Shaping a nanobody against an Aeromonas head decoration protein

A phenylalanine on a loop of the target, just after a proline, is the landmark of this site on the Aeromonas head decoration protein. The binder is a 113-residue nanobody. Structures and binding effects alike are a model's predictions, presumably reasonable but never measured.

Target sequence: MKLGTQQKTRTDVMQYCIDGQFAVKTIELPSALTADLKAGDCIDPATGALLTGTATEVAVVADLTLKGSKTVIVFNKHVILFKNSLTAASGAGVTKAIELIEADPFIQFSK

Starting binder: DVQLQASGGGSVQAGGSLRLSCVASQNLDNFYYWGWYRQVPGSQRERVALIAKGVAEYAGSVEGRFTISRDNAKNSIYLQMNNLKPEDSAVYYCRADDPGPYWGQGTQVTVSS

The predicted pose of the binder on its target:
């Protein structure tokens, strides 16, 4: 068990997945990560950058992904997430992530 | 207490059409997700179509050929399958979820060349 500041696991972010073991997917990035990403981080799937308030797409990181990686494990659609587990580049990034997720009927937040 | 009865399967020549039906014992609005899945013996069930809040989503292999729909008045979910191919042969199951999962017993679709 890891103990430390702010380290979330997949189950701290996801409440339920309707397809069971297919809750996550791997995305490939054009450039290697310059910093670690953790479960609950909201990123731009095209770049791996933490989400800002001007974003148009979002992916939510499912597992710790180390600096230098060109792949990231993110949640698929068809999941129910805990809204309060999300982090981004800023509060505006979190607000945008929530807005983008709520617009997609195939990904939901817990009640 | 939640019962789903799937029907409409059968044998058809490649290029043909079938319409699957799933009759629910409860109001369709009691569930967030409705879907159709299929399974070939020895493989995992695969998602074919899913509908939530009036928006449909399809597996890439059936997109453009299959259509999921619902009729609240009949407590029924449908899968219209057009331009069927031998690889579409499987047992088809309807599903309700959130709350769930609840599964129908399945209906066999066989497509011959």
């Amino acid at each position: 068990m890891k103990l430390g500041t702010q380290q979330k696991t997949r189950t701290d972010v996801m409440q339920y997945c309707i397809d069971g073991q297919f809750a996550v997917k791997t995305i490939e990035l054009p450039s290697a990560l310059t910093a670690d990403l953790k479960a609950g981080d909201c990123i731009d799937p095209a770049t791996g950058a933490l989400l800002t308030g001007t974003a148009t797409e979002v992916a939510v990181v499912a597992d710790l992904t180390l600096k230098g990686s060109k792949t990231v494990i993110v949640f698929n659609k068809h999941v129910i997430l805990f809204k309060n587990s999300l982090t981004a580049a800023s509060g505006a990034g979190v607000t945008k992530a929530i807005e983008l997720i709520e617009a997609d009927p195939f990904i939901q937040f817990s009640k | 207490d939640v019962q789903l009865q799937a029907s409409g399967g059968g044998s058809v020549q490649a290029g043909g059409s079938l319409r699957l039906s799933c009759v629910a014992s409860q109001n369709l609005d009691n569930f967030y997700y409705w879907g159709w899945y299929r399974q070939v013996p020895g493989s995992q069930r695969e998602r074919v179509a899913l509908i939530a809040k009036g928006v449909a989503e399809y597996a890439g292999s059936v997109e453009g050929r299959f259509t999921i729909s619902r009729d609240n008045a009949k407590n029924s979910i449908y899968l219209q399958m057009n331009n069927l191919k031998p690889e579409d042969s499987a047992v088809y199951y309807c599903r309700a979820d959130d709350p769930g999962p609840y599964w129908g017993q399945g209906t066999q679709v066989t497509v011959s060349s």

Numbering runs sequentially along each chain, without an antibody scheme. Each step mutates the current lead, initially the starting binder, and is compared with it. A mutation is carried forward only if it makes a new lead.

Q: Binder Ala52, in CDR2, rests against that landmark, target Phe106. True or false: Ala52→Val strengthens predicted binding.

A: False; predicted binding gets much weaker, and no reliable pose emerges. Valine's extra methyl groups probably crowd the ring.

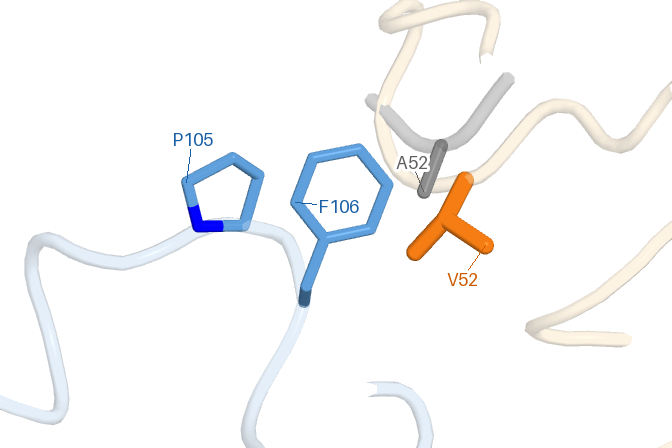
Ala52→Val beside target Pro105 and Phe106, with the old side chain gray, the new one orange and target residues blue. The close-ups each come from a single predicted structure, whose polar contacts are dashed; a bond that most other predictions lack is treated as absent in the text.

Q: Binder Leu50, in CDR2, packs against target Ile18, His78 and Phe106. Any binding benefit from Leu50→Pro?

A: None. It is a large predicted liability, leaving the placement uncertain. Proline lacks leucine's reach and may distort the backbone.

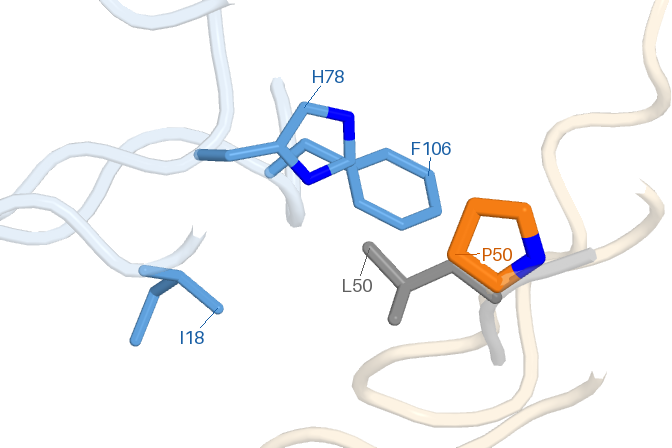
Leu50→Pro with target Ile18, His78 and Phe106.

Q: Binder Phe31, in CDR1, has no steady hold on the target. Might Phe31→Asn make this a weaker binder?

A: Not weaker; predicted to be stronger, in fact, and it becomes the current lead. Asn31's backbone hydrogen-bonds to target Gln108. Binder Asp29 now meets target Lys111, and binder Tyr33 gains target His78 and Val79, while binder Tyr32 loses target Pro105 and Gln108. The gain may come from the loop resettling.

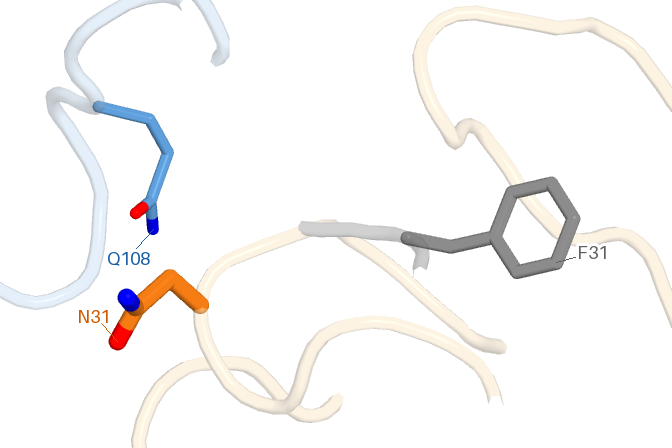
Phe31→Asn with target Gln108.

Q: Binder Asp29, in CDR1, now lies against target Lys111. Would the Asp29→Ser variant bind better or worse than the current lead?

A: Better, by prediction, so it takes over as lead. Ser29 makes no lasting contact, but backbone hydrogen bonds form from binder Asn30 to target Lys111 and from binder Tyr32 to target Gln108, replacing Asn31's. Again the benefit looks indirect.

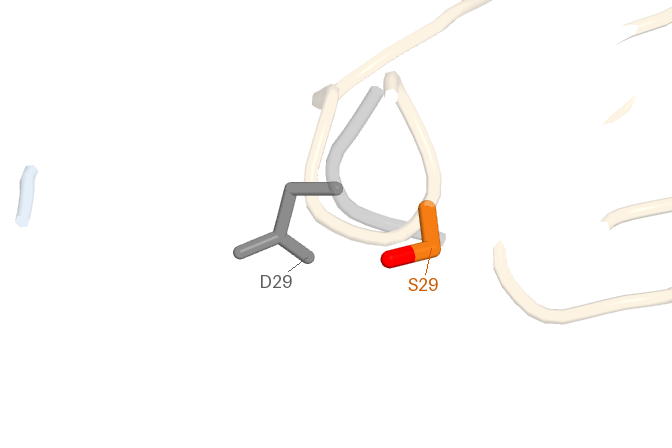
Asp29→Ser, with no target residue near enough to draw.

Q: Binder Pro99, in CDR3, sits against target Gln15 and Tyr16. True or false: Pro99→Tyr strengthens predicted binding.

A: False; it is expected to be far weaker, with no dependable pose. Proline's rigid, compact ring probably shapes the loop in a way tyrosine cannot.

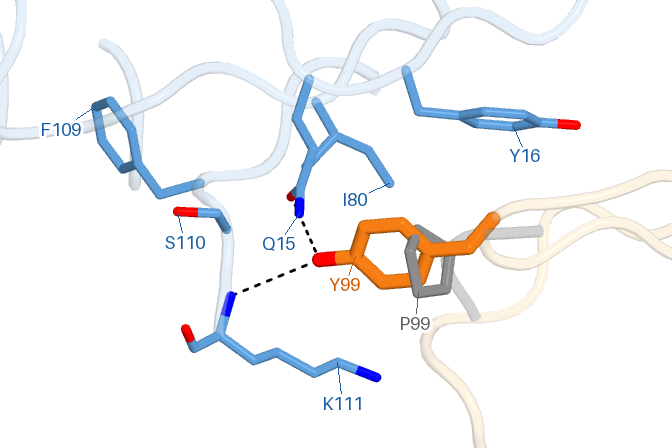
Pro99→Tyr with target Gln15, Tyr16 and Ile80.

Q: Binder Ala52 touches target Pro105 and Phe106 in the current lead. Any binding benefit from Ala52→Ile?

A: None. The model sees a major liability and cannot settle on a complex. As with valine, added hydrophobic bulk seems to find no room.

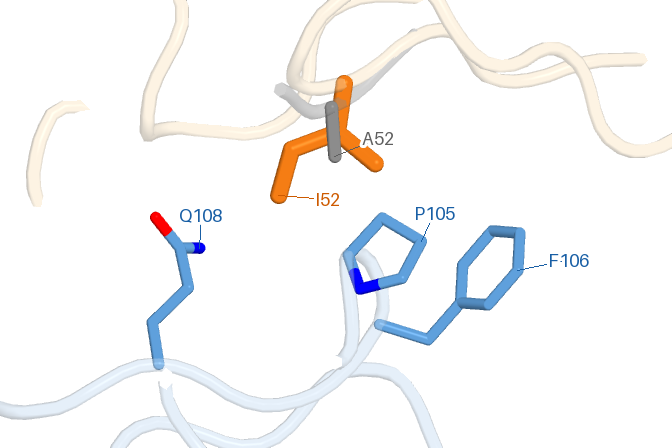
Ala52→Ile with target Pro105, Phe106 and Gln108.

Q: Binder Tyr32, in CDR1, contacts target Ile80, Gln108, Ser110 and Lys111. Does Tyr32→Trp make a weaker binder?

A: Not weaker, just about equivalent in the prediction, so the lead stands. Trp32 keeps no steady contact, but binder Asn31, Lys53 and Gly100 gain hydrogen bonds to target Gln108, Ile107 and Tyr16, respectively. These may offset the losses.

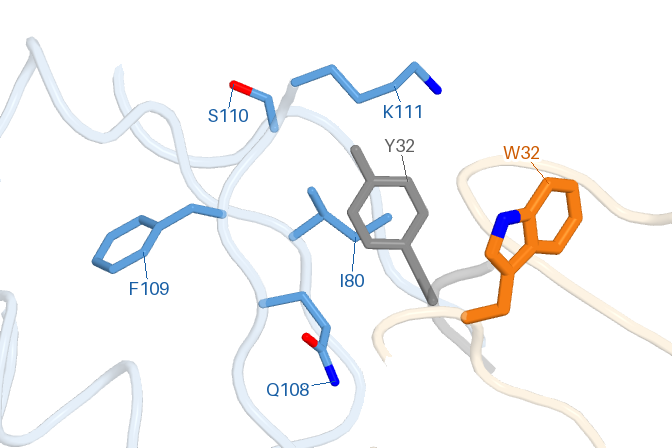
Tyr32→Trp with target Ile80, Gln108, Ser110 and Lys111.

Q: Binder Leu50 still nestles against target Ile18, His78 and Phe106. Would Leu50→Arg bind better or worse than the current lead?

A: Far worse, the model suggests, and it finds no convincing pose. A long, charged side chain likely suits this largely nonpolar patch poorly.

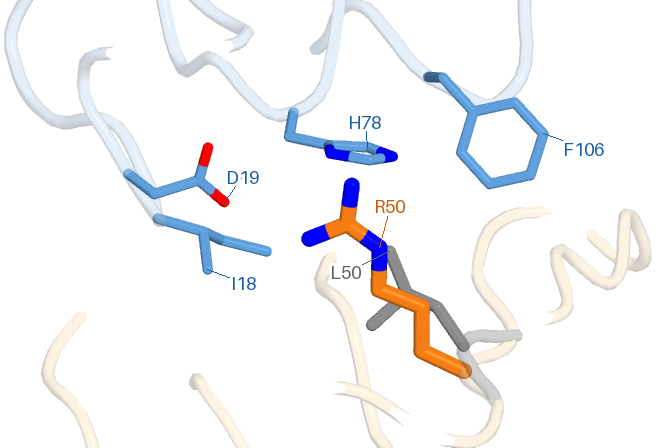
Leu50→Arg, laid onto the earlier pose, with target Ile18, Asp19, His78 and Phe106.

Q: Binder Tyr33, in CDR1, touches target Ile18, His78, Ile80 and Gln108, and both packs against and hydrogen-bonds to target Val79 and Phe106. True or false: Tyr33→Leu strengthens predicted binding.

A: False; computed binding falls sharply and the pose becomes doubtful. Leucine presumably misses both the ring's broad surface and the hydroxyl that can bond to the target's backbone.

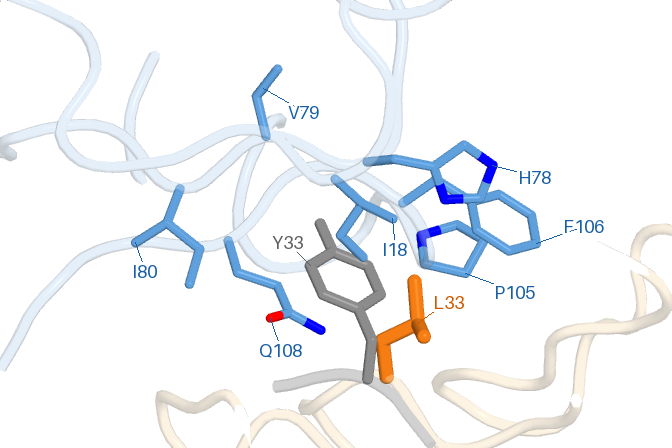
Tyr33→Leu with target Ile18, His78, Val79 and Phe106.

Q: Binder Asp97, in CDR3, hydrogen-bonds to target Tyr16 and packs against it and Ile18. Any binding benefit from Asp97→Tyr?

A: None. It is a serious predicted liability, without a trustworthy pose. A bulky ring probably cannot replace the short carboxylate and its hydrogen bond.

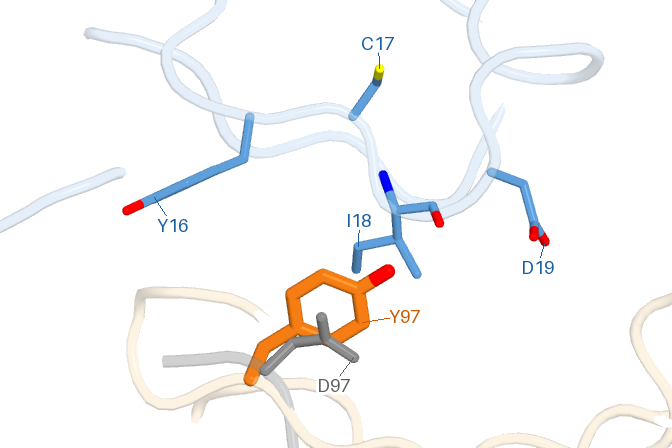
Asp97→Tyr with target Tyr16, Ile18 and Asp19.

Q: Binder Gly100, in CDR3, only grazes target Tyr16. Could Gly100→Lys make this a weaker binder?

A: Yes, a much weaker one by prediction. Lys100 also just brushes Tyr16, and the small gains and losses elsewhere do not explain the drop. The loop may need glycine's backbone freedom.

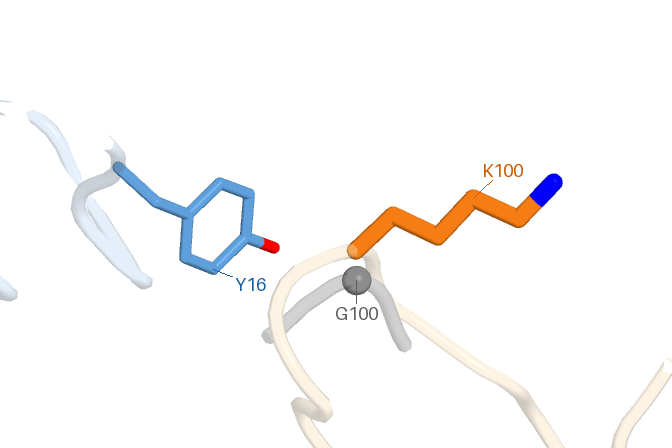
Gly100→Lys with target Tyr16.

Q: Binder Glu57, in CDR2, forms a salt bridge with target Lys77, hydrogen-bonds to His78 and touches Phe106. Would Glu57→Gln bind better or worse than the current lead?

A: Much worse in the model, which cannot place it securely. Glutamine keeps the size but drops the charge, suggesting that the salt bridge matters.

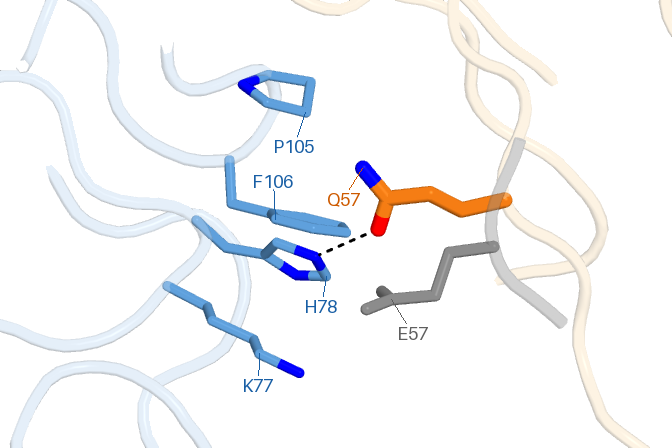
Glu57→Gln with target Lys77, His78 and Phe106.

Q: Binder Ala52 remains against target Pro105 and Phe106. True or false: Ala52→Phe strengthens predicted binding.

A: False; the prediction is far weaker, with no firm pose. Branched or aromatic, every larger residue tried here fares badly, which points to a tight space.

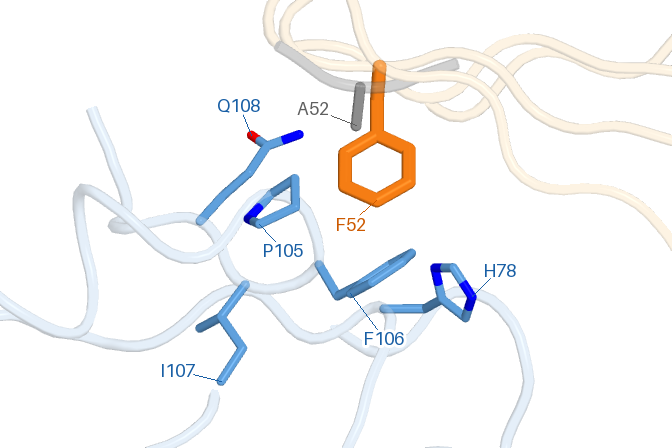
Ala52→Phe with target His78, Pro105 and Phe106.

Q: Binder Leu50 spans target Ile18, His78 and Phe106. Any binding benefit from Leu50→Ile?

A: None. It is a heavy predicted liability, and the pose is unresolved. Isoleucine matches leucine in size but branches closer to the backbone, so exact shape seems to count, as proline and arginine also suggest.

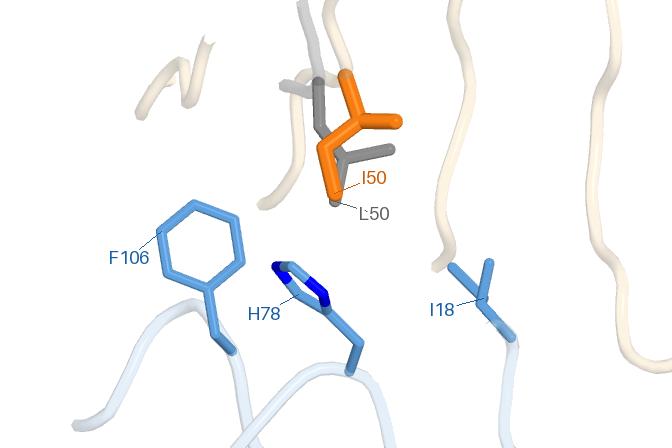
Leu50→Ile with target Ile18, His78 and Phe106.

Q: Binder Tyr33 lies among target Ile18, His78 and Gln108, bonding to the backbone of Val79 and Phe106. Does Tyr33→His make a weaker binder?

A: Yes, predicted to be far weaker, with no assured placement. Histidine is aromatic and polar, but like leucine it is probably too short to reach those backbone groups.

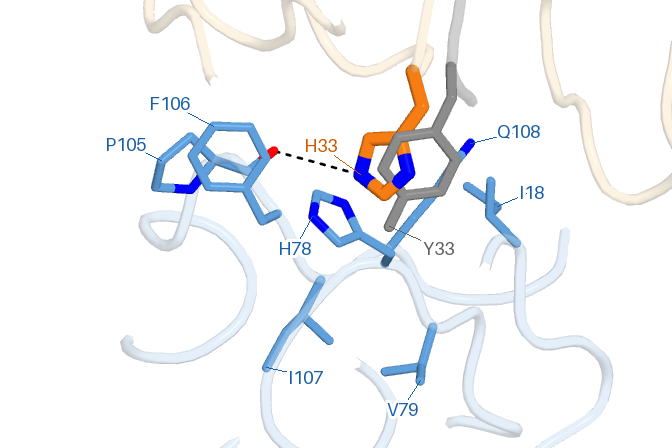
Tyr33→His with target Ile18, His78, Val79 and Phe106.

Q: Binder Val55, in CDR2, leans on target Pro105 and Phe106. Would Val55→Ile bind better or worse than the current lead?

A: Neither; predicted binding is about the same, and valine stays. Ile55 touches the same residues, so its extra carbon apparently fits without adding anything useful.

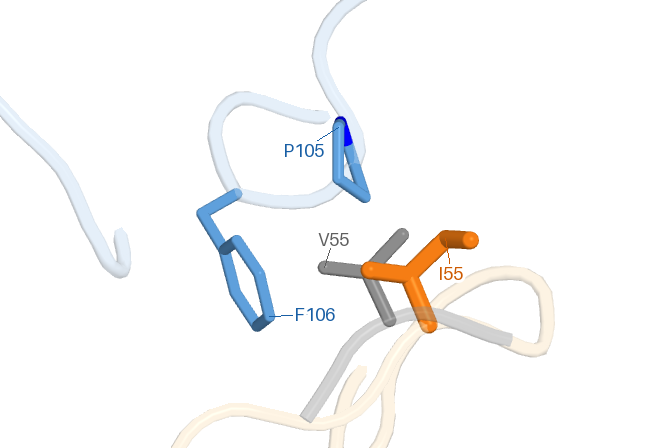
Val55→Ile with target Pro105 and Phe106.

Q: Binder Asp98, in CDR3, began with a hydrogen bond to target Gln108 but has no steady contact in the current lead. True or false: Asp98→Tyr strengthens predicted binding.

A: True, predicted binding improves greatly, giving a new lead. Tyr98 packs against target Ile80, Gln108, Phe109 and Lys111, hydrogen-bonds to Phe109's backbone, and bonds to Lys111 through its own backbone. Binder Lys53 and Gly100 gain hydrogen bonds, while binder Asn30 and Tyr32 give up contacts. The ring likely covers this surface better than Tyr32 did.

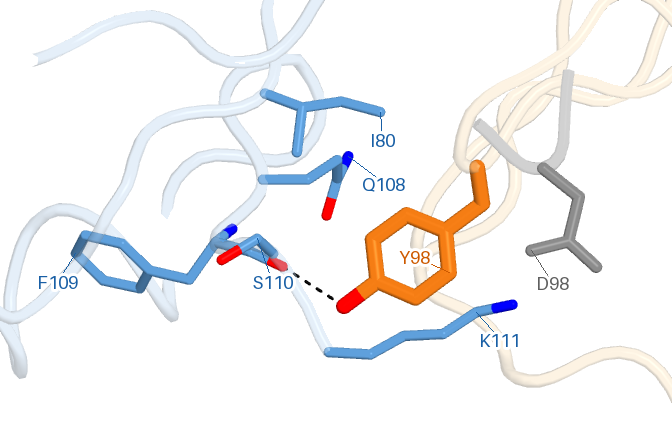
Asp98→Tyr with target Ile80, Gln108, Phe109 and Lys111.

Q: Binder Lys53, in CDR2, hydrogen-bonds to target Gln108 and the backbone of Ile101, Glu102, Asp104 and Ile107, and touches Pro105. Any binding benefit from Lys53→Tyr?

A: None. The predicted cost is large. Tyr53 keeps only Pro105, and binder Tyr33 and Leu50 lose target Val79 and Phe106, respectively. Lysine's ammonium group probably suits a cluster of backbone carbonyls that a single hydroxyl cannot satisfy.

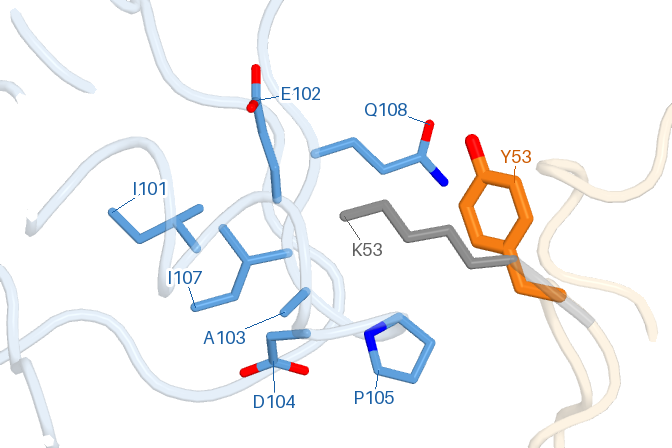
Lys53→Tyr with target Ile101, Glu102, Asp104, Pro105 and Ile107.

The best design overall carries Asp29→Ser, Phe31→Asn and Asp98→Tyr. It is predicted to bind far better than the start, with a confidently modelled interface.

Final binder: DVQLQASGGGSVQAGGSLRLSCVASQNLSNNYYWGWYRQVPGSQRERVALIAKGVAEYAGSVEGRFTISRDNAKNSIYLQMNNLKPEDSAVYYCRADYPGPYWGQGTQVTVSS

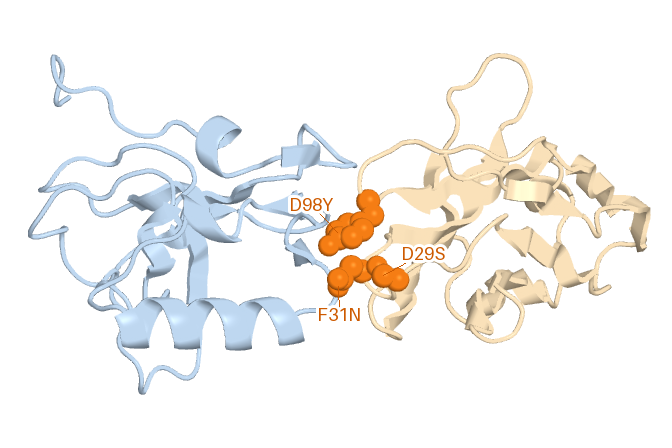
The final complex, with the target pale blue, the binder pale orange and the mutated side chains as orange spheres.

So what does this target want? Around its Phe106 and His78, the predictions favor closely fitted binder side chains: leucine at 50, a small alanine at 52, and valine or isoleucine at 55. They favor tyrosines at binder positions 33 and 98, combining broad packing with hydrogen bonds to the target's backbone.

They also favor well-placed charges: binder Lys53 among the target's backbone carbonyls and binder Glu57 opposite target Lys77. Binder Arg47 pairs with target Asp19, though no step tests it. Near target Tyr16, they favor keeping binder Asp97, Pro99 and Gly100, while small polar residues at binder positions 29 and 31 seem to help indirectly.

The changes to avoid, by these predictions, are added bulk at 52, 97, 99 or 100, a shorter residue at 33, loss of charge at 53 or 57, and even a conservative swap at 50.